Engineer: The target is a bacterial copper ion binding protein: METFKVKGMSCGHCVKAVEKALGEIPGVTGVRVDLASGQVSVEASGPVDRTVIKEKIEKAGYELG

The starting antibody Fv, numbered sequentially along each chain, is: VH: EVQLVQSGAEVKKPGESLKISCKGSGYTFTDAVVGWVRQMPGKGLEWMGDIDAEKLRSYYSEKFKVQVTISADKSISTAYLQWSSLKASDTAMYYCARSSDESPTIIPYWGQGTLVTVSS VL: DIVMTQTPLSLSVTPGQPASISCRSSQSLLLGNGNILFHWYLQKPGQSPQLLIYEVSNRYEGVPDRFSGSGSGTDFTLKISRVEAEDVGVYYCMQMGGPSLTFGQGTKVEIK

Co-folded model of the target and the binder:
């Protein structure tokens, strides 16, 4: 499980967009978002490249912190 | 065609509870996020909060998070906005709005509004 | 909260003439290389808001091509190339790329 910070999330629409974007990464089995802190946790069956995470977050319109 | 049909206008007194509804129809929609927007008389639009209808998780703006409850019943495609104790300052038009199927951050579908009047 | 400031707050336009509405955010809405989550809505008299432009410059389906959006960072513009009677109402900008979802205060467009 990896945890990181995402900037720019304001509502459930934003959380949903981040969850969908990260859920597209092969091997990801769970995504949890704490909107108040901006913390995002990704559970996966294997290692996930942080560059891929960054790319997905930014394409969704947010910023990896 | 996508439609959001809201419950009818309400006239209430301060201290009363209220639950208004927003029923969606037009196609199957499991990824919807349904938001609530307040418009006070003669004023602009304010986002209050929203709910992920699939996961039944609600999110609130800081201004509204202790004042209202947002919920949904996915078996009838309906979202709710609820007050436990209304105040005169809750007098407003309330809109529900739903995300597009393609993107949770594009919000093209809006209900017709529910006018809530709270007066002594 | 990100404050969205619209100018002008009211606009009286001769039919057939252009109109331009500005919206400025208190913080940049440009995050990384992603989409800018900035939209324009029109609320016609007695109606619910309707989506006009999403993600700065994309017209929503059914929106006439006389409407166009532009901008980046903190400065955004909606233009109507030739105002028609059906364009009367209050225009709102909205952002959802910051820590809160916020609307501008609205610009009322009328025909004179």
């Amino acid at each position: 499980m990896e945890t990181f910070k995402v900037k720019g999330m304001s509502c459930g629409h934003c959380v949903k967009a981040v969850e969908k974007a990260l859920g597209e990464i092969p091997g990801v089995t769970g995504v949890r978002v704490d909107l108040a802190s901006g913390q995002v946790s990704v559970e996966a069956s294997g290692p996930v490249d942080r560059t891929v995470i960054k790319e997905k977050i930014e394409k969704a319109g947010y910023e990896l912190g | 065609e996508v439609q959001l049909v809201q419950s009818g206008a309400e006239v209430k007194k301060p201290g009363e509870s209220l639950k208004i509804s927003c029923k969606g129809s037009g196609y199957t929609f499991t990824d919807a996020v349904v938001g609530w927007v307040r418009q006070m008389p003669g004023k602009g639009l304010e986002w209050m909060g929203d709910i992920d209808a699939e996961k039944l998780r609600s999110y609130y703006s800081e201004k509204f998070k202790v004042q209202v409850t947002i919920s949904a019943d996915k078996s009838i495609s309906t979202a709710y906005l609820q007050w436990s104790s209304l105040k005169a300052s809750d007098t407003a038009m309330y809109y529900c709005a739903r995300s597009s199927d393609e993107s949770p951050t594009i919000i093209p579908y809006w209900g017709q509004g529910t006018l809530v009047t709270v007066s002594s | 909260d990100i404050v969205m400031t619209q100018t002008p707050l009211s606009l009286s336009v001769t039919p057939g003439q252009p109109a331009s509405i500005s919206c400025r955010s208190s913080q940049s809405l440009l995050l990384g290389n992603g989409n800018i989550l900035f939209h324009w809505y029109l609320q016609k008299p007695g109606q619910s808001p309707q989506l006009l432009i999403y993600e700065v410059s994309n017209r929503y389906e059914g929106v006439p091509d006389r409407f166009s959006g532009s901008g980046s960072g903190t400065d955004f513009t909606l233009k109507i190339s030739r105002v028609e009677a059906e364009d009367v109402g209050v225009y709102y900008c909205m952002q959802m790329g910051g820590p809160s979802l916020t609307f501008g205060q609205g610009t009322k467009v009328e025909i004179k």

Analyst: Every structure and binding outcome here comes from computation rather than experiment.

Engineer: Is light-chain L101P enhancing, neutral or detrimental for affinity?

Analyst: Detrimental, by prediction, so the starting design remains the current lead. Proline sits against target S10 and C11, which leucine only grazes. However, heavy-chain D31 loses its salt bridge to target K20, and heavy-chain W47 trades target C11 for H13. The rigid proline may disturb how the loops fit together.

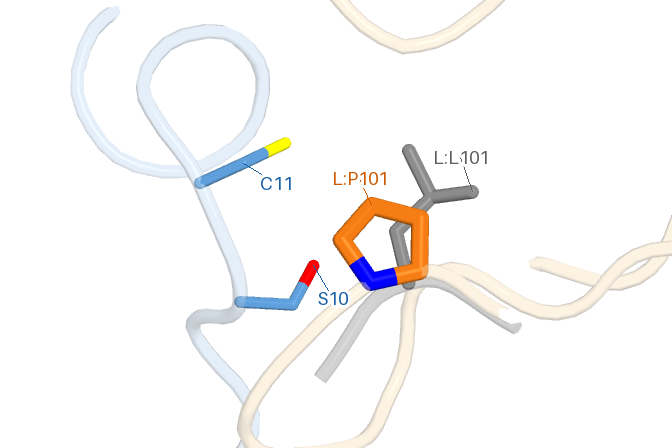
Light-chain L101P beside target S10 and C11, with the old side chain gray, the new one orange and target residues blue. Here and below, any dashes link polar atoms that lie close in one sampled model; the description keeps to bonds found in a majority of the models.

Engineer: What is the net effect of heavy-chain S99G?

Analyst: A predicted gain in binding, making this the current lead. Both residues only brush target H13. Light-chain M96 gains contact with target C14, while other contacts go, including heavy-chain T105 against target H13. Removing the side chain may let the loop settle differently, but the contacts give no clear explanation.

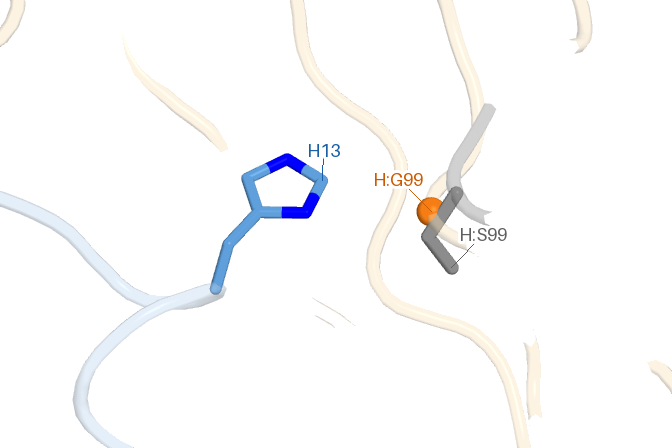
Heavy-chain S99G beside target H13.

Engineer: Does a variant with heavy-chain R57L and P104M bind better or worse than the current lead?

Analyst: Worse, in the prediction, so neither is kept. Leucine removes a like-charge approach to target R32 but finds no steady contact. Methionine keeps proline's backbone hydrogen bond to target H13, and its packing shifts from target K20 toward H13. Losing proline's rigidity may matter, though this trial cannot separate the replacements.

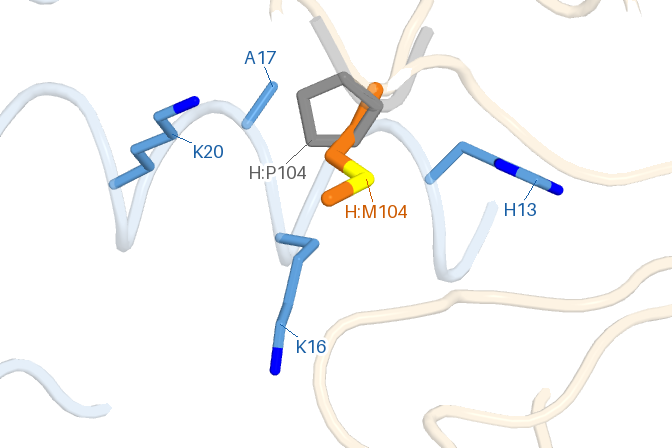
Heavy-chain P104M with target H13, K16, A17 and K20.

Engineer: Do light-chain G97S and S100E strengthen the hold on the target?

Analyst: Yes, modelled binding strengthens, and both join the current lead. Where glycine skims target G8, serine makes a backbone hydrogen bond to target S10, and light-chain G98 gains one too. Light-chain position 100 stays at the fringe of target S10. Better backbone alignment is plausible, but neither replacement can take the credit alone.

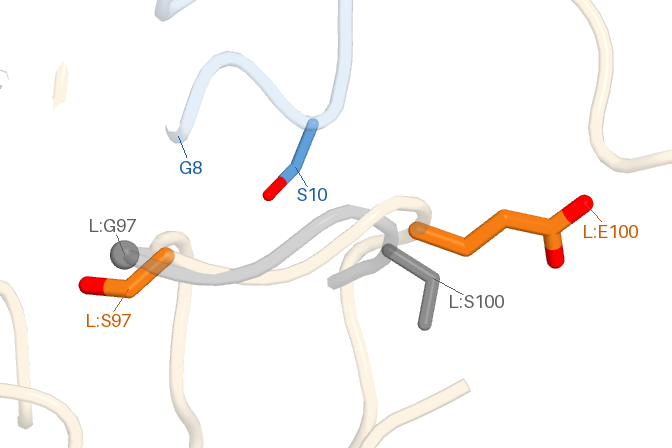
Light-chain G97S and S100E with target G8 and S10.

Engineer: Is heavy-chain D50S with I107H a favourable change?

Analyst: No, it is predicted to be strongly unfavourable, and the pair is dropped. Aspartate hydrogen-bonds to the backbone of target G12 and rests against G12 and H13, whereas serine hardly reaches H13. The new histidine meets target H13, as isoleucine does. The binder shifts, and heavy-chain Y59 leaves target V15 and L35. The aspartate may be an anchor, although either replacement could be responsible.

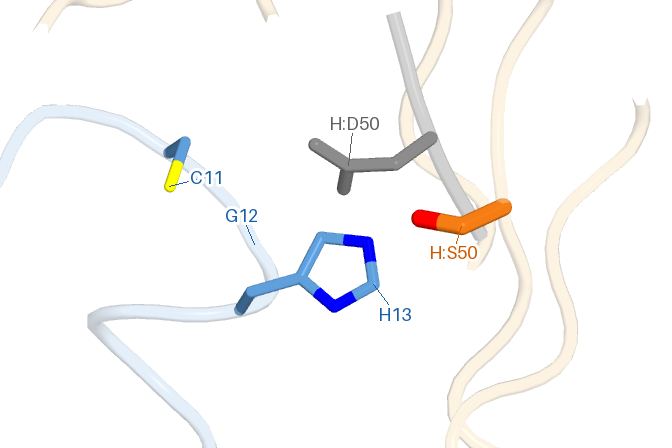
Heavy-chain D50S with target C11, G12 and H13.

Engineer: How would you classify the effect of light-chain L37K on affinity?

Analyst: Enhancing, as computed, and it enters the current lead. Lysine preserves leucine's contact with target Y62 and adds a hydrogen bond to the backbone of target A60. Its hydrocarbon stem can lie against a ring while its amine reaches a carbonyl, which probably suits this helix end. Nearby, light-chain L31 gains target E63, and light-chain N33 engages target E58.

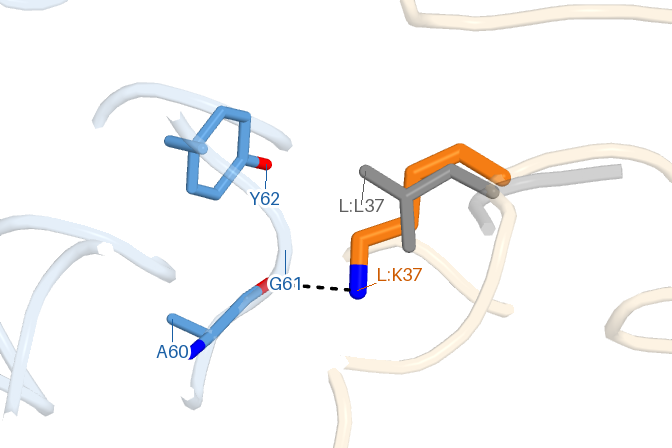
Light-chain L37K with target A60, G61 and Y62.

Engineer: What is the net effect of heavy-chain V33L with Y59K?

Analyst: A large predicted loss in binding, so the current lead stands. Leucine touches target G12, H13 and K16, just as valine does. Tyrosine spans target G12, V15 and L35, but lysine retains only L35. Losing the ring over this nonpolar patch is a plausible cause, though crowding by leucine cannot be excluded.

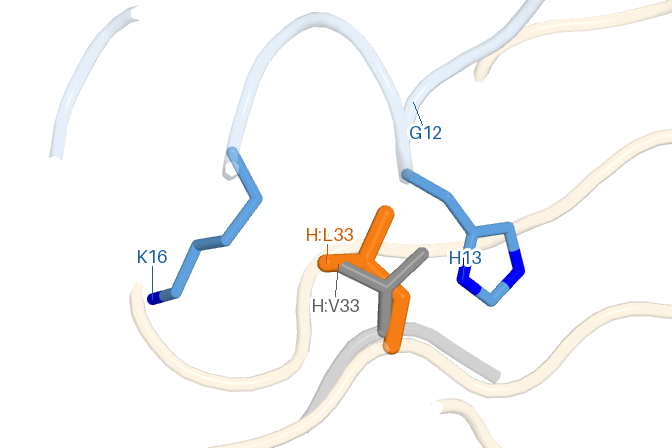
Heavy-chain V33L with target G12, H13 and K16.

Engineer: If I order the heavy-chain T105Y variant, should I expect better or worse binding?

Analyst: Worse; predicted binding drops, and threonine stays. Threonine nestles against target H13 and C14, while tyrosine meets target A17 instead, suggesting the ring is too large for that space. The light chain also rearranges, gaining contacts with target G61 while light-chain L31 loses target K7 and E63.

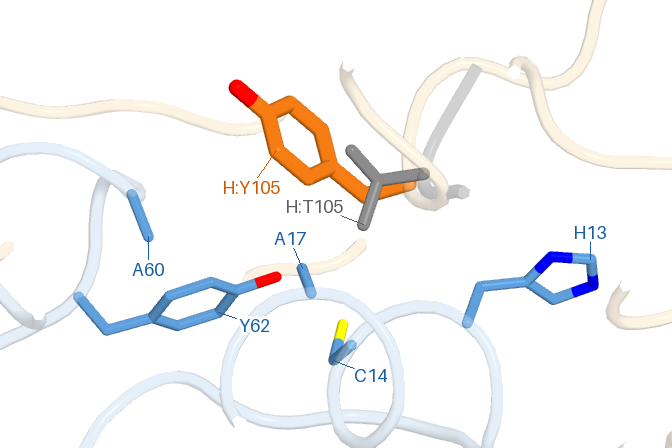
Heavy-chain T105Y with target H13, C14, A17, A60 and Y62.

Engineer: Do light-chain N35D and S97L tighten the binder's grip?

Analyst: No, modelled binding weakens, and neither carries forward. Leucine keeps serine's backbone bond to target S10 and adds contact with target Y62, but light-chain L31 loses target E63. Asparagine grazes target G61, and aspartate lies loosely along target K59, A60 and G61. Negative charge may be unwelcome near the carbonyls ending that helix, but the trial does not isolate it.

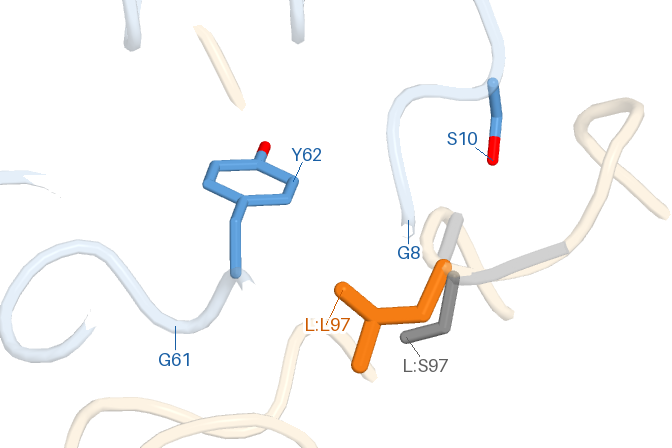
Light-chain S97L with target G8, S10, G61 and Y62.

Engineer: Is heavy-chain G35V favourable for binding?

Analyst: No, the prediction is unfavourable, so glycine stays. Glycine lies just within reach of target H13, and valine makes no lasting target contact. Heavy-chain T30 and D31 gain backbone bonds, but heavy-chain D50 loses its packing against target H13, and heavy-chain P104 its bond to that residue. The added bulk may displace the histidine's neighbours.

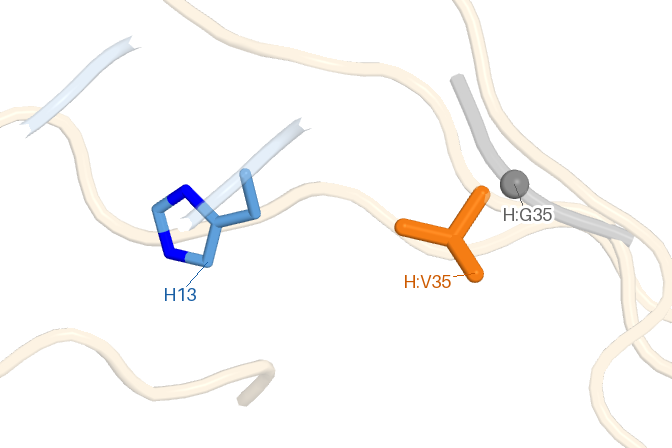
Heavy-chain G35V beside target H13.

Engineer: Is heavy-chain V33H enhancing, neutral or detrimental?

Analyst: Neutral for predicted affinity, leaving the current lead unchanged. Histidine keeps valine's contacts with target G12, H13 and K16 and adds a hydrogen bond to the G12 backbone. However, heavy-chain D52 and E54 lose their salt bridges to target K16, so gains and losses may cancel.

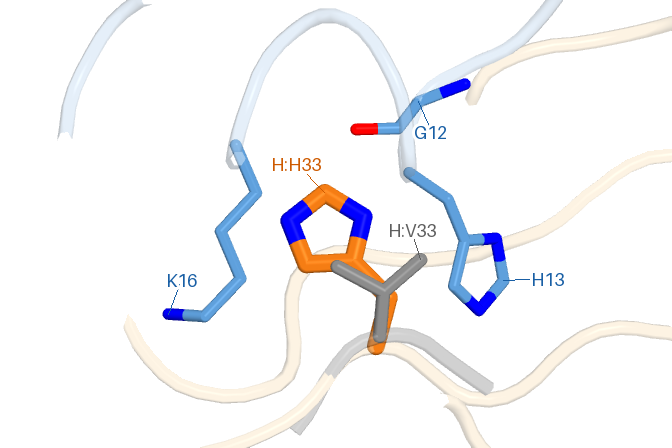
Heavy-chain V33H with target G12, H13 and K16.

Engineer: What does light-chain S97T do to binding overall?

Analyst: No net effect is predicted, and serine is retained. Both residues bond to target S10 through their backbone, which probably explains why an extra methyl group matters little.

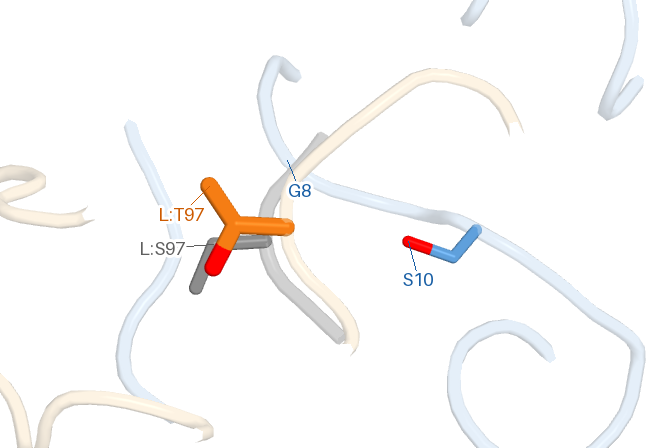
Light-chain S97T with target G8 and S10.

Engineer: Does heavy-chain V33S with R57V bind better or worse than the current lead?

Analyst: Neither; computed binding is about the same, and the pair is not adopted. Serine keeps only target H13 among valine's partners. Arginine merely skirts target E19 and V33, and its replacement has no stable contact. Heavy-chain E54 also loses its salt bridge to target K16. The contacts do not explain why these losses cost so little.

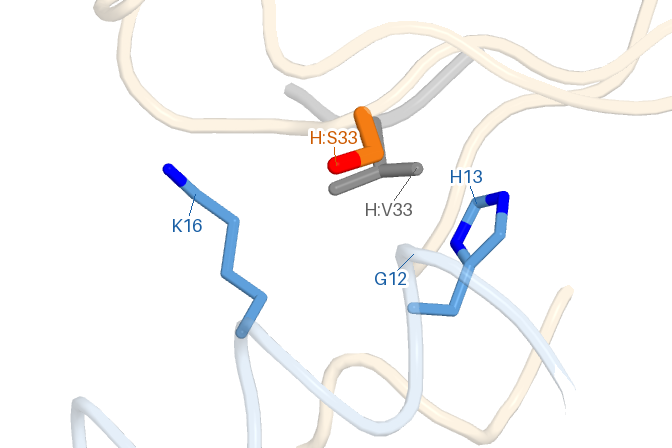
Heavy-chain V33S with target G12, H13 and K16.

Engineer: Does heavy-chain V33N strengthen the hold?

Analyst: No, predicted binding stays roughly where it is, and valine remains. Asparagine exchanges packing against target G12 for a hydrogen bond to its backbone, while still touching target H13 and K16. Heavy-chain D50 gains a bond to the target H13 backbone, but heavy-chain T105 loses contact with that residue. The cost of taking a polar group out of water may offset the new bonds.

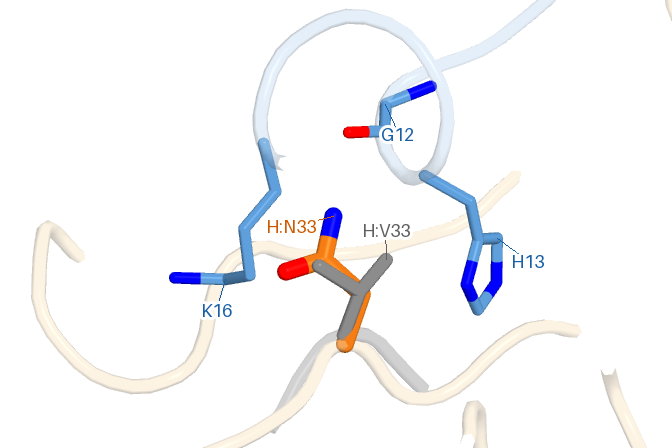
Heavy-chain V33N with target G12, H13 and K16.

Engineer: Would light-chain G98A be a favourable change?

Analyst: No, it is modelled as unfavourable, so glycine is kept. Its backbone bond to target S10 gives way to glancing contacts with target G8, M9 and S10, and light-chain S97 loses its bond to target S10 as well. The loop probably needs a backbone shape that glycine adopts more easily.

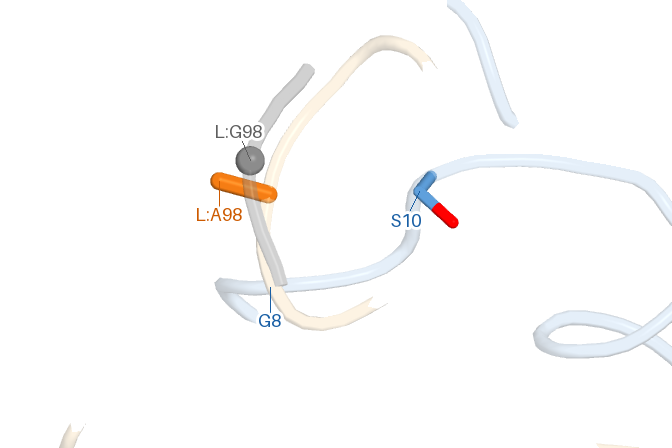
Light-chain G98A with target G8 and S10.

Engineer: Which design is best overall?

Analyst: The one carrying heavy-chain S99G and light-chain G97S, S100E and L37K, which is predicted to bind far better than the start. Its sequence is: VH: EVQLVQSGAEVKKPGESLKISCKGSGYTFTDAVVGWVRQMPGKGLEWMGDIDAEKLRSYYSEKFKVQVTISADKSISTAYLQWSSLKASDTAMYYCARGSDESPTIIPYWGQGTLVTVSS VL: DIVMTQTPLSLSVTPGQPASISCRSSQSLLLGNGNIKFHWYLQKPGQSPQLLIYEVSNRYEGVPDRFSGSGSGTDFTLKISRVEAEDVGVYYCMQMSGPELTFGQGTKVEIK

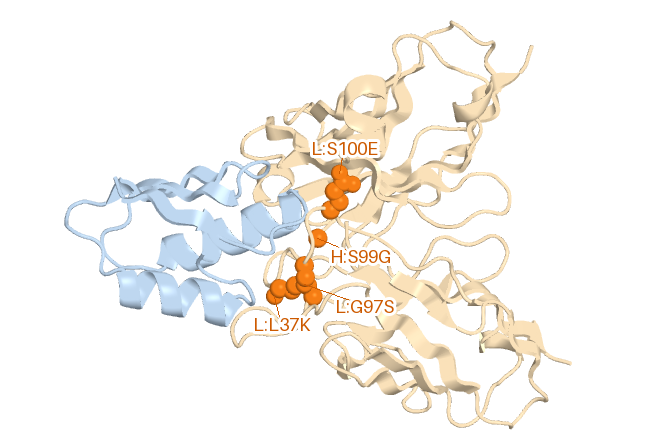
The whole final complex, with the target pale blue, the binder pale orange and side chains that differ from the start as orange spheres.

Engineer: What does this target want from a binder?

Analyst: The predictions favour a close fit around target H13, supplied by heavy-chain V33, W47, D50, P104, T105 and I107 and light-chain M96. Small residues do better nearby: glycine at heavy-chain 35 and 99, and threonine rather than tyrosine at 105. Heavy-chain Y59 covers target G12, V15 and L35, while heavy-chain D52 and E54 pair with target K16, and heavy-chain K55 with target E19.

On the light chain, they favour lysine at 37, reaching target Y62 and the A60 backbone, and a loop whose backbone at 96 to 98 bonds to target S10, with serine or threonine at 97 and glycine at 98. Heavy-chain 33 is more forgiving, accepting histidine or asparagine without benefit.

The predictions argue against added bulk at heavy-chain 35 and 105 or light-chain 98, and against proline at light-chain 101. They also suggest keeping heavy-chain D50, Y59, P104 and I107 and light-chain N35, though that evidence comes only from paired replacements.